Mutating a nanobody against a SAM-dependent methyltransferase

The nanobody covered a patch of the methyltransferase where short stretches of strand met loops and a helix. Nonpolar side chains made up much of this surface, with arginines alongside them. Every structure described here was computed, and each effect on binding was a calculated estimate rather than a measurement.

Target sequence: MRRVSADVPGSRFAAGGADPYTRMLEGGRDGVLQLRRLTNGEIAEEWNFVALGGSADRDDLAALGAAEGPVLDVGCGPGRMVRAAAERSSAAMGIDVSPAAVRRARAEGTPALERSIFDRLPLEGRWRTVLLMDGNIGIGGDPRALLLRCHDLLAPEGRIVVETDADRDLDERSLFTVVDAAGRESDAFPWARAGWRTVVRAARDAGFSGAAHVRSGSRHFVTAAVPRRRPTRTAAPATATAAIQSPASTRG

Starting nanobody: EVQLVESGGGLVQPGGSLRLSCTTSTSFFYESTMGWYRQAPGKQRELVASIDLIGFTKYADSMKGRFTISRDNARNTVFLEMNNLTTEDTAVYYCNAKRFTSSGYDEPYWGQGTQVTVSS

Numbering runs sequentially along each chain, without an antibody scheme, and all mutations were in the binder. At the start, its first binding loop, CDR1, lay by target R106 and residues 109 to 113. CDR2 covered target P70, residues 91 to 93, L113, L123 and W127, while CDR3 met target R115 and residues 120 to 122. Each trial was built on, and compared with, the best design so far, called the current lead.

1. I54F enlarged a CDR2 residue that rested against target P70, A91, A92, M93, L123 and W127. If this mutation was made, the binder was predicted to bind far worse, so the starting design remained the current lead. No reliable binding arrangement emerged. A rigid phenyl ring was probably too bulky for this nonpolar pocket.

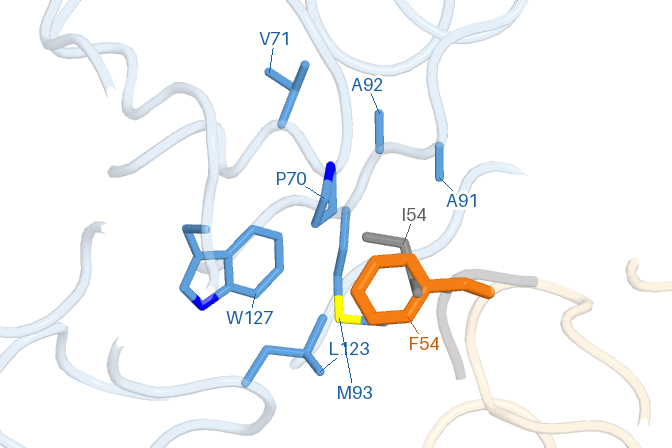
I54F near target A92, M93, L123 and W127, with the old side chain gray, the new one orange and target residues blue. Only one of the repeated predictions is pictured each time, with dashes for its possible hydrogen bonds; the text counts only contacts that most of the models share.

2. Y30F removed the hydroxyl from a CDR1 tyrosine that contacted target R106, G109, T110 and P111 and hydrogen-bonded to the R106 backbone. The mutation was expected to improve binding and was carried forward. F30 gave up that bond and the T110 contact, while I54 lost touch with target W127. However, binder T26 reached R106, and framework residue N73 gained a hydrogen bond to the G109 backbone. The plain ring may have let its neighbors settle more favorably.

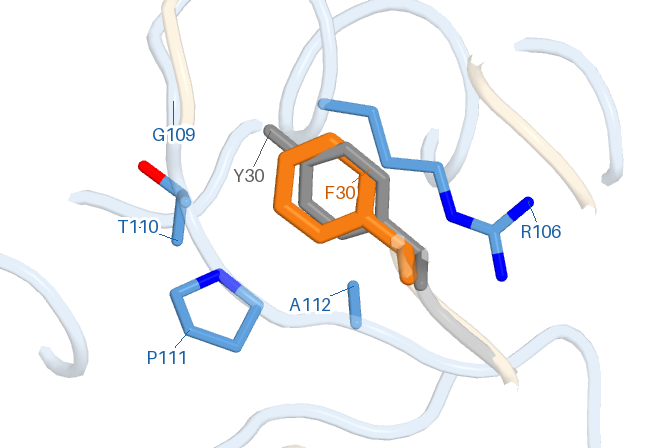
Y30F beside target R106, G109 and P111.

3. K58D + S102T changed a CDR2 lysine with no lasting target contact and a CDR3 serine that grazed target R115 and R120. For this variant, the predicted strength of binding grew, and it became the current lead. T102 lay against target R115 and D119, I54 regained W127, and D58 stayed out of contact. Threonine's extra methyl group may have helped, as might a more negative charge facing an arginine-bearing surface.

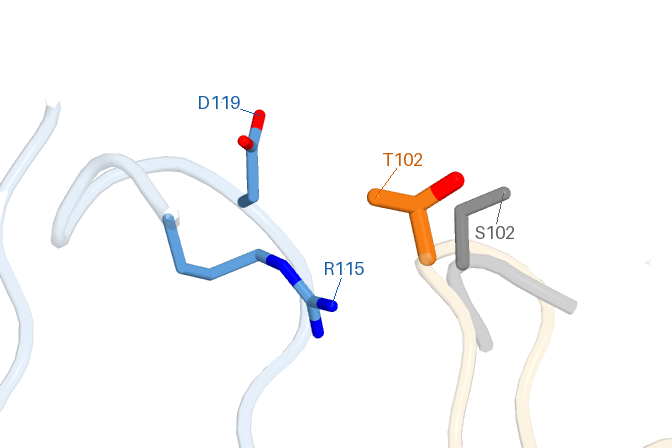
S102T beside target R115 and D119.

4. I54V + F56I + T102D altered the pocket residue, a CDR2 ring lying on target P70 and A91, and the threonine against target R115 and D119. Following these mutations, the modelled binder bound more strongly, and all three were kept. V54 let go of P70 but retained the rest of the pocket and formed a backbone-to-backbone hydrogen bond with target A92. I56 touched only P70. D102 made a salt bridge with R115 and a backbone hydrogen bond to target R120, and F100 now leaned on R115. Closer approach of CDR2 and charge pairing in CDR3 were both plausible contributors.

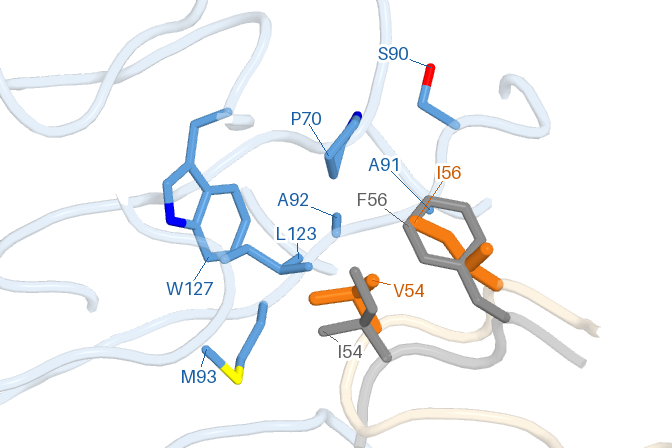
I54V and F56I among target P70, A91, A92, M93 and L123.

5. L53F + V54S + F100R replaced three nonpolar residues. L53 had touched target M93 and L113, V54 had occupied the pocket, and F100 had covered target R115, R120, L121 and P122. With these mutations, the binder was predicted to bind far worse, and they were dropped. The model found no dependable placement. Serine probably left the pocket underfilled, and R100 would have faced like charges, but no single cause could be identified.

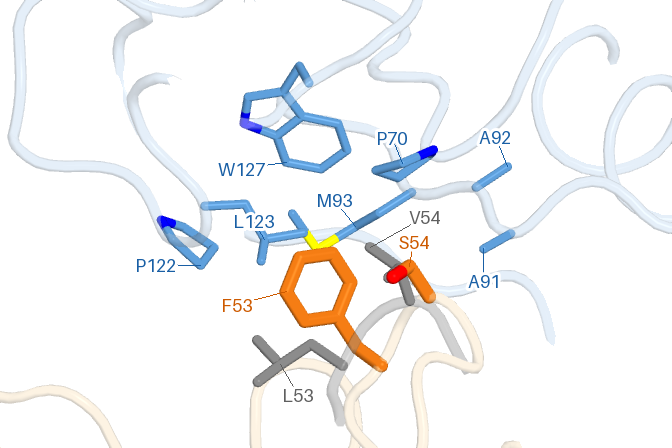
V54S and L53F laid onto the earlier design's pose, near target A92, M93 and L123.

6. V54I + D102T restored two earlier residues, replacing the valine bonded to target A92 and the aspartate paired with target R115. The pair was expected to weaken binding and was not kept. I54 reached target P70 again but lacked the A92 hydrogen bond, and T102 merely rested against R115. Modest gains elsewhere apparently did not compensate. Because I56 remained, this suggested that F56I alone did not explain the gain in trial 4.

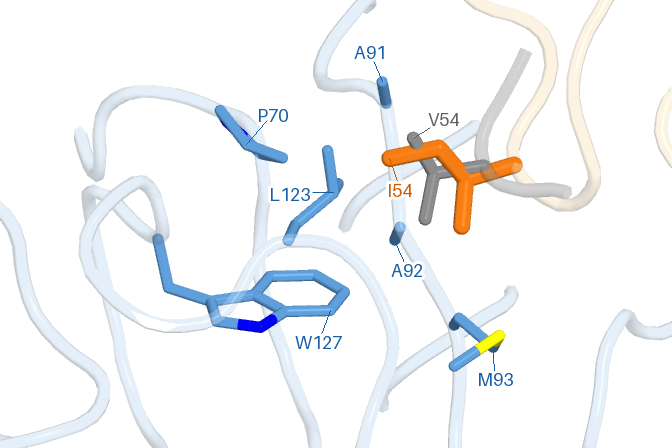
V54I among target P70, A92, M93 and W127.

7. L53K + S103K placed lysines at the leucine touching target M93 and L113 and at a CDR3 serine that only brushed target R120. For this variant, the computed strength of binding shrank sharply, and the current lead stood. No trustworthy complex was obtained. One lysine would have put charge on a greasy surface and the other near an arginine, and either could have been costly.

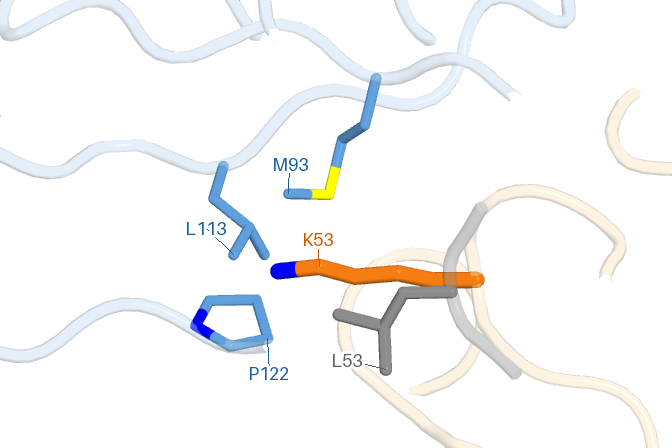
L53K laid onto the earlier design's pose, near target M93, L113 and P122.

8. F30W + D52F + D102Y introduced large aromatic residues. F30 had lain on target R106, G109 and P111, D52 in CDR2 had skimmed target L123, and D102 had paired with target R115. Following these mutations, the binder was predicted to bind much more weakly, and they were discarded. W30 added target T110, F52 pressed on L123, and Y102 traded the salt bridge for a hydrogen bond to the target's E114 backbone. Meanwhile, binder N73 left G109 and E31 no longer packed against R106. The added bulk may have displaced these supporting residues.

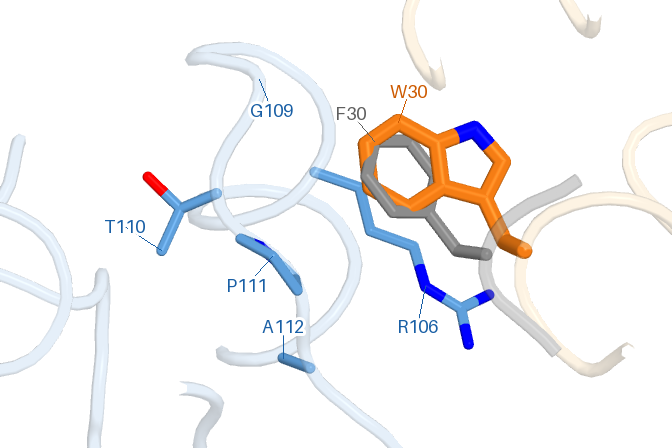
F30W beside target R106, G109, T110 and P111.

9. L53I + V54L + D102S changed the leucine on target M93 and L113, the pocket valine and the aspartate bridging to target R115. If these mutations were made, the binder was expected to bind worse, so none was kept. I53 held the same partners. L54 added target P70 but lost the A92 hydrogen bond, and S102 hardly reached R115. As in trial 6, a longer residue at 54 came with loss of the salt bridge, leaving their effects entangled.

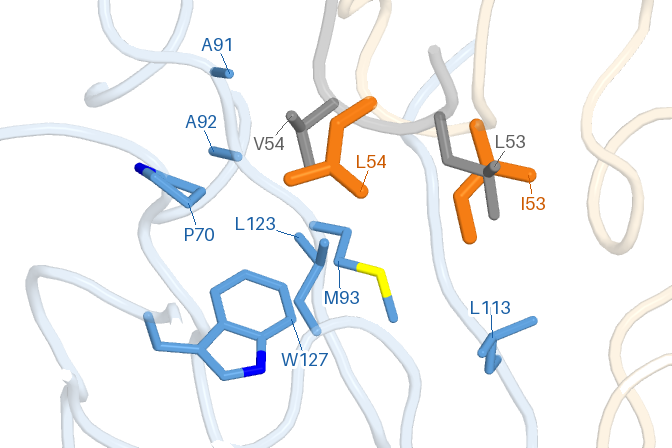
V54L and L53I near target A92, M93, L113 and L123.

10. D102Y + S103Y replaced the aspartate bonded to target R115 and R120 and the serine that skimmed R120. The pair was expected to leave binding about as it was, and the current lead stayed. Y102 lay against target R115 and D119 and hydrogen-bonded to the E114 backbone, while Y103 remained marginal. These contacts seemingly made up for the salt bridge, which also pointed to F30W or D52F as the likelier trouble in trial 8.

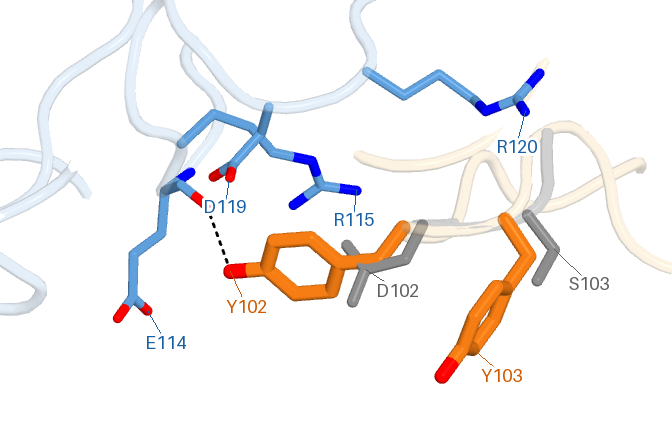
D102Y and S103Y near target E114, R115, D119 and R120.

11. T26Q lengthened a CDR1 residue that by then only grazed target R106. For this variant, the predicted strength of binding persisted at about the same level, and it was not adopted. Q26 did lie against R106, but a contact at the rim of the interface was probably worth little.

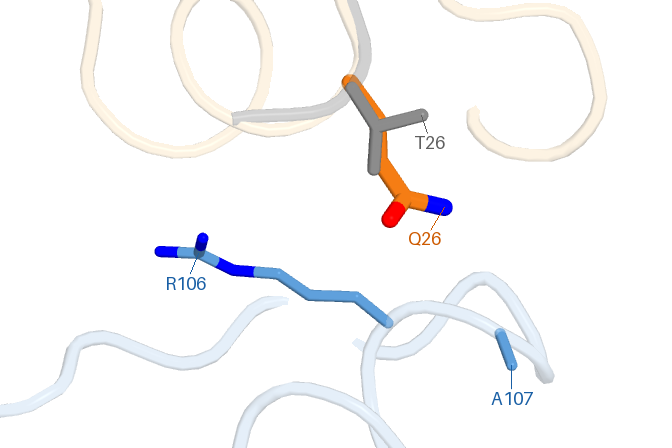
T26Q near target R106 and A107.

12. T101K added positive charge at a CDR3 residue in faint contact with target R115 and R120. Following this mutation, the modelled binder bound about as strongly as before, and the current lead was retained. K101 formed a backbone hydrogen bond to R115, and S103 took over the R120 bond from D102, which now sat near the like-charged target D119. The gains and losses may have cancelled.

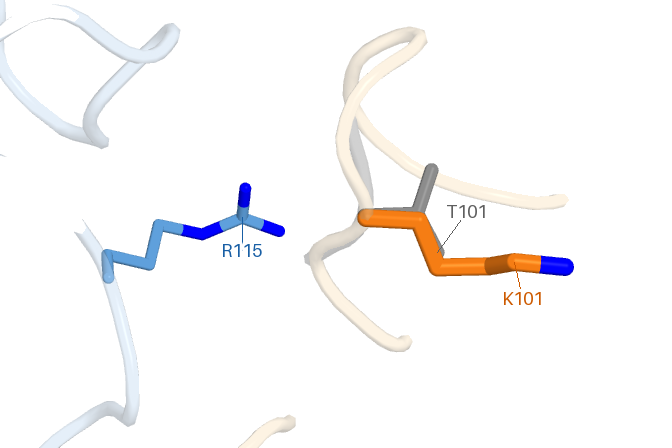
T101K beside target R115.

13. G104Y + Y105M changed CDR3 residues that scarcely met target R120 and P122, respectively. With both in place, the binder was predicted to bind worse, and they were set aside. Neither new side chain held a lasting contact. F100 and T101 gained backbone bonds to R120, but D102 lost its own, along with the R115 salt bridge. Glycine permits unusual backbone angles, so replacing it may have reshaped the loop.

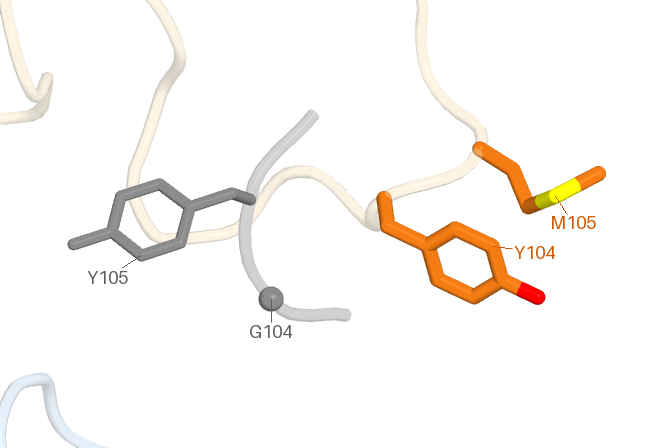
G104Y and Y105M, with the old binder laid onto the new pose and no target residue close enough to draw.

14. F30E + D102Q replaced the ring on target R106, G109 and P111 and the aspartate paired with target R115. These mutations were expected to weaken binding greatly and were not carried forward. E30 formed a salt bridge with R106 but left G109 and P111, and binder N73 also lost G109. Q102 turned to target D119. The new charge pair was apparently a poor exchange for the ring's broad coverage, although the change at 102 may have contributed.

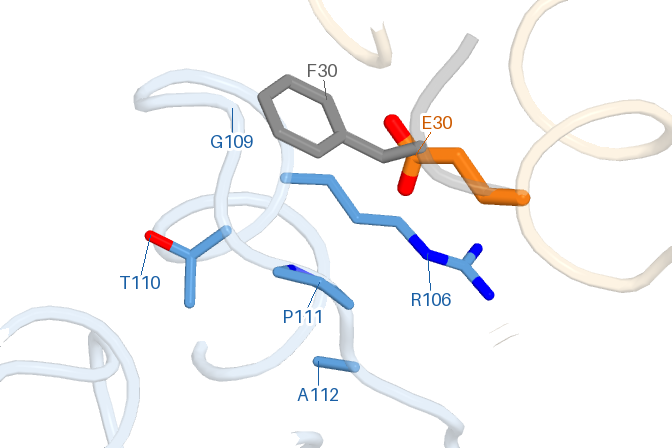
F30E near target R106, G109 and P111.

15. L53F + Y105I altered the leucine on target M93 and L113 and the tyrosine that brushed target P122. For this variant, the computed strength of binding shrank, leaving the current lead in place. F53 abandoned M93 and L113 for P122, I105 made no stable contact, and D102 lost its bond to target R120. The ring probably did not fit where leucine had, though losing Y105 could also have mattered.

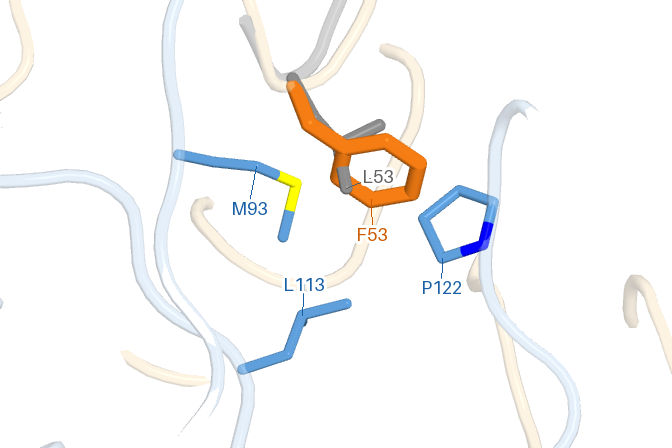
L53F near target M93, L113 and P122.

16. F100V shortened the CDR3 residue spanning target R115, R120, L121 and P122. Following this mutation alone, the binder was predicted to bind far more weakly, so F100 stayed. V100 packed only against P122, despite making a backbone hydrogen bond to R115, and D102 sat close to the like-charged target D119. Valine was probably too small to cover the leucine, proline and arginine stems as the ring had.

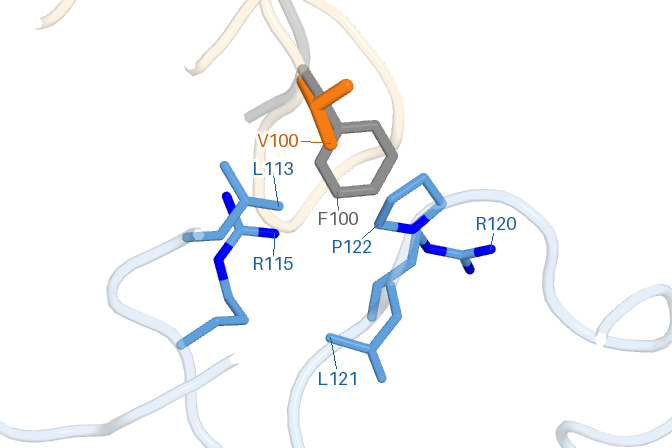
F100V among target R115, R120, L121 and P122.

17. T26N + F30L + I56Q changed the threonine grazing target R106, the ring on target R106, G109 and P111, and the isoleucine on target P70. If these mutations were made, the binder was expected to bind far worse, and they were rejected. N26 and Q56 kept similar contacts, but L30 touched only R106, and D102 lost its bond to target R120. Loss of the flat ring over G109 and P111 was the likeliest cause, though it was not isolated.

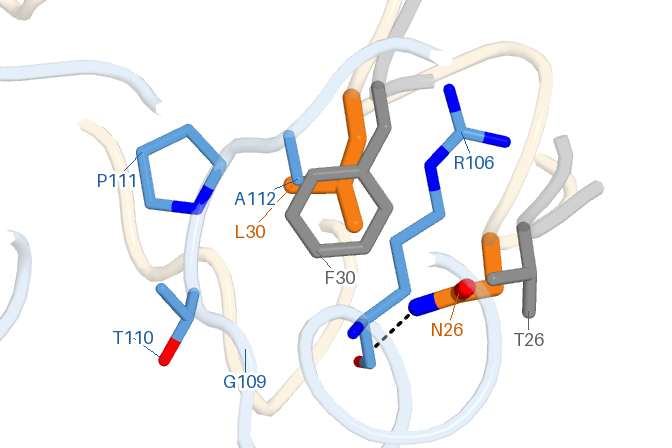
F30L and T26N near target R106, G109 and P111.

The best design overall came from trial 4 and differed from the start by Y30F + I54V + F56I + K58D + S102D. Its interface was modelled with confidence, and its predicted binding was far better than that of the starting nanobody.

Final nanobody: EVQLVESGGGLVQPGGSLRLSCTTSTSFFFESTMGWYRQAPGKQRELVASIDLVGITDYADSMKGRFTISRDNARNTVFLEMNNLTTEDTAVYYCNAKRFTDSGYDEPYWGQGTQVTVSS

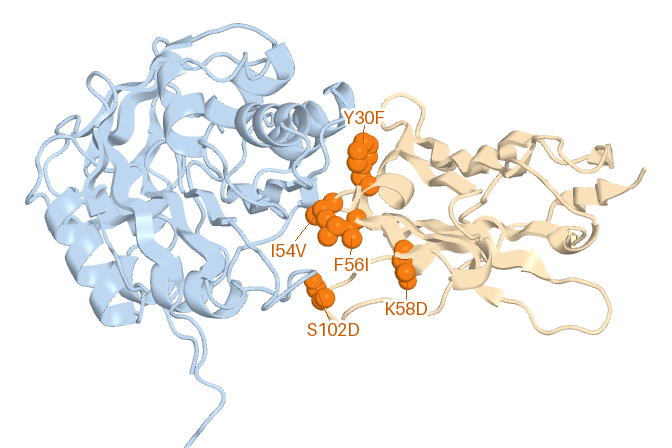
The whole final complex, with the target pale blue, the binder pale orange and side chains that differ from the start as orange spheres.

The predictions favored phenylalanine at binder position 30, over target R106, G109 and P111, supported by binder E31 pairing with R106 and N73 bonding to G109. In CDR2 they favored compact nonpolar residues: leucine at 53 on target M93 and L113, valine at 54 in the pocket beside target A92, and isoleucine at 56 on target P70, though these were judged only in combinations. In CDR3 they favored phenylalanine at 100, across target R115 and R120 to P122, and aspartate at 102 facing R115, with tyrosine a possible alternative.

The changes to avoid, by the same predictions, were a ring at 54 and a small side chain at 100. Less certainly, they also argued against tryptophan or a nonaromatic residue at 30, bulk or charge at 53, and replacing G104 and Y105 together.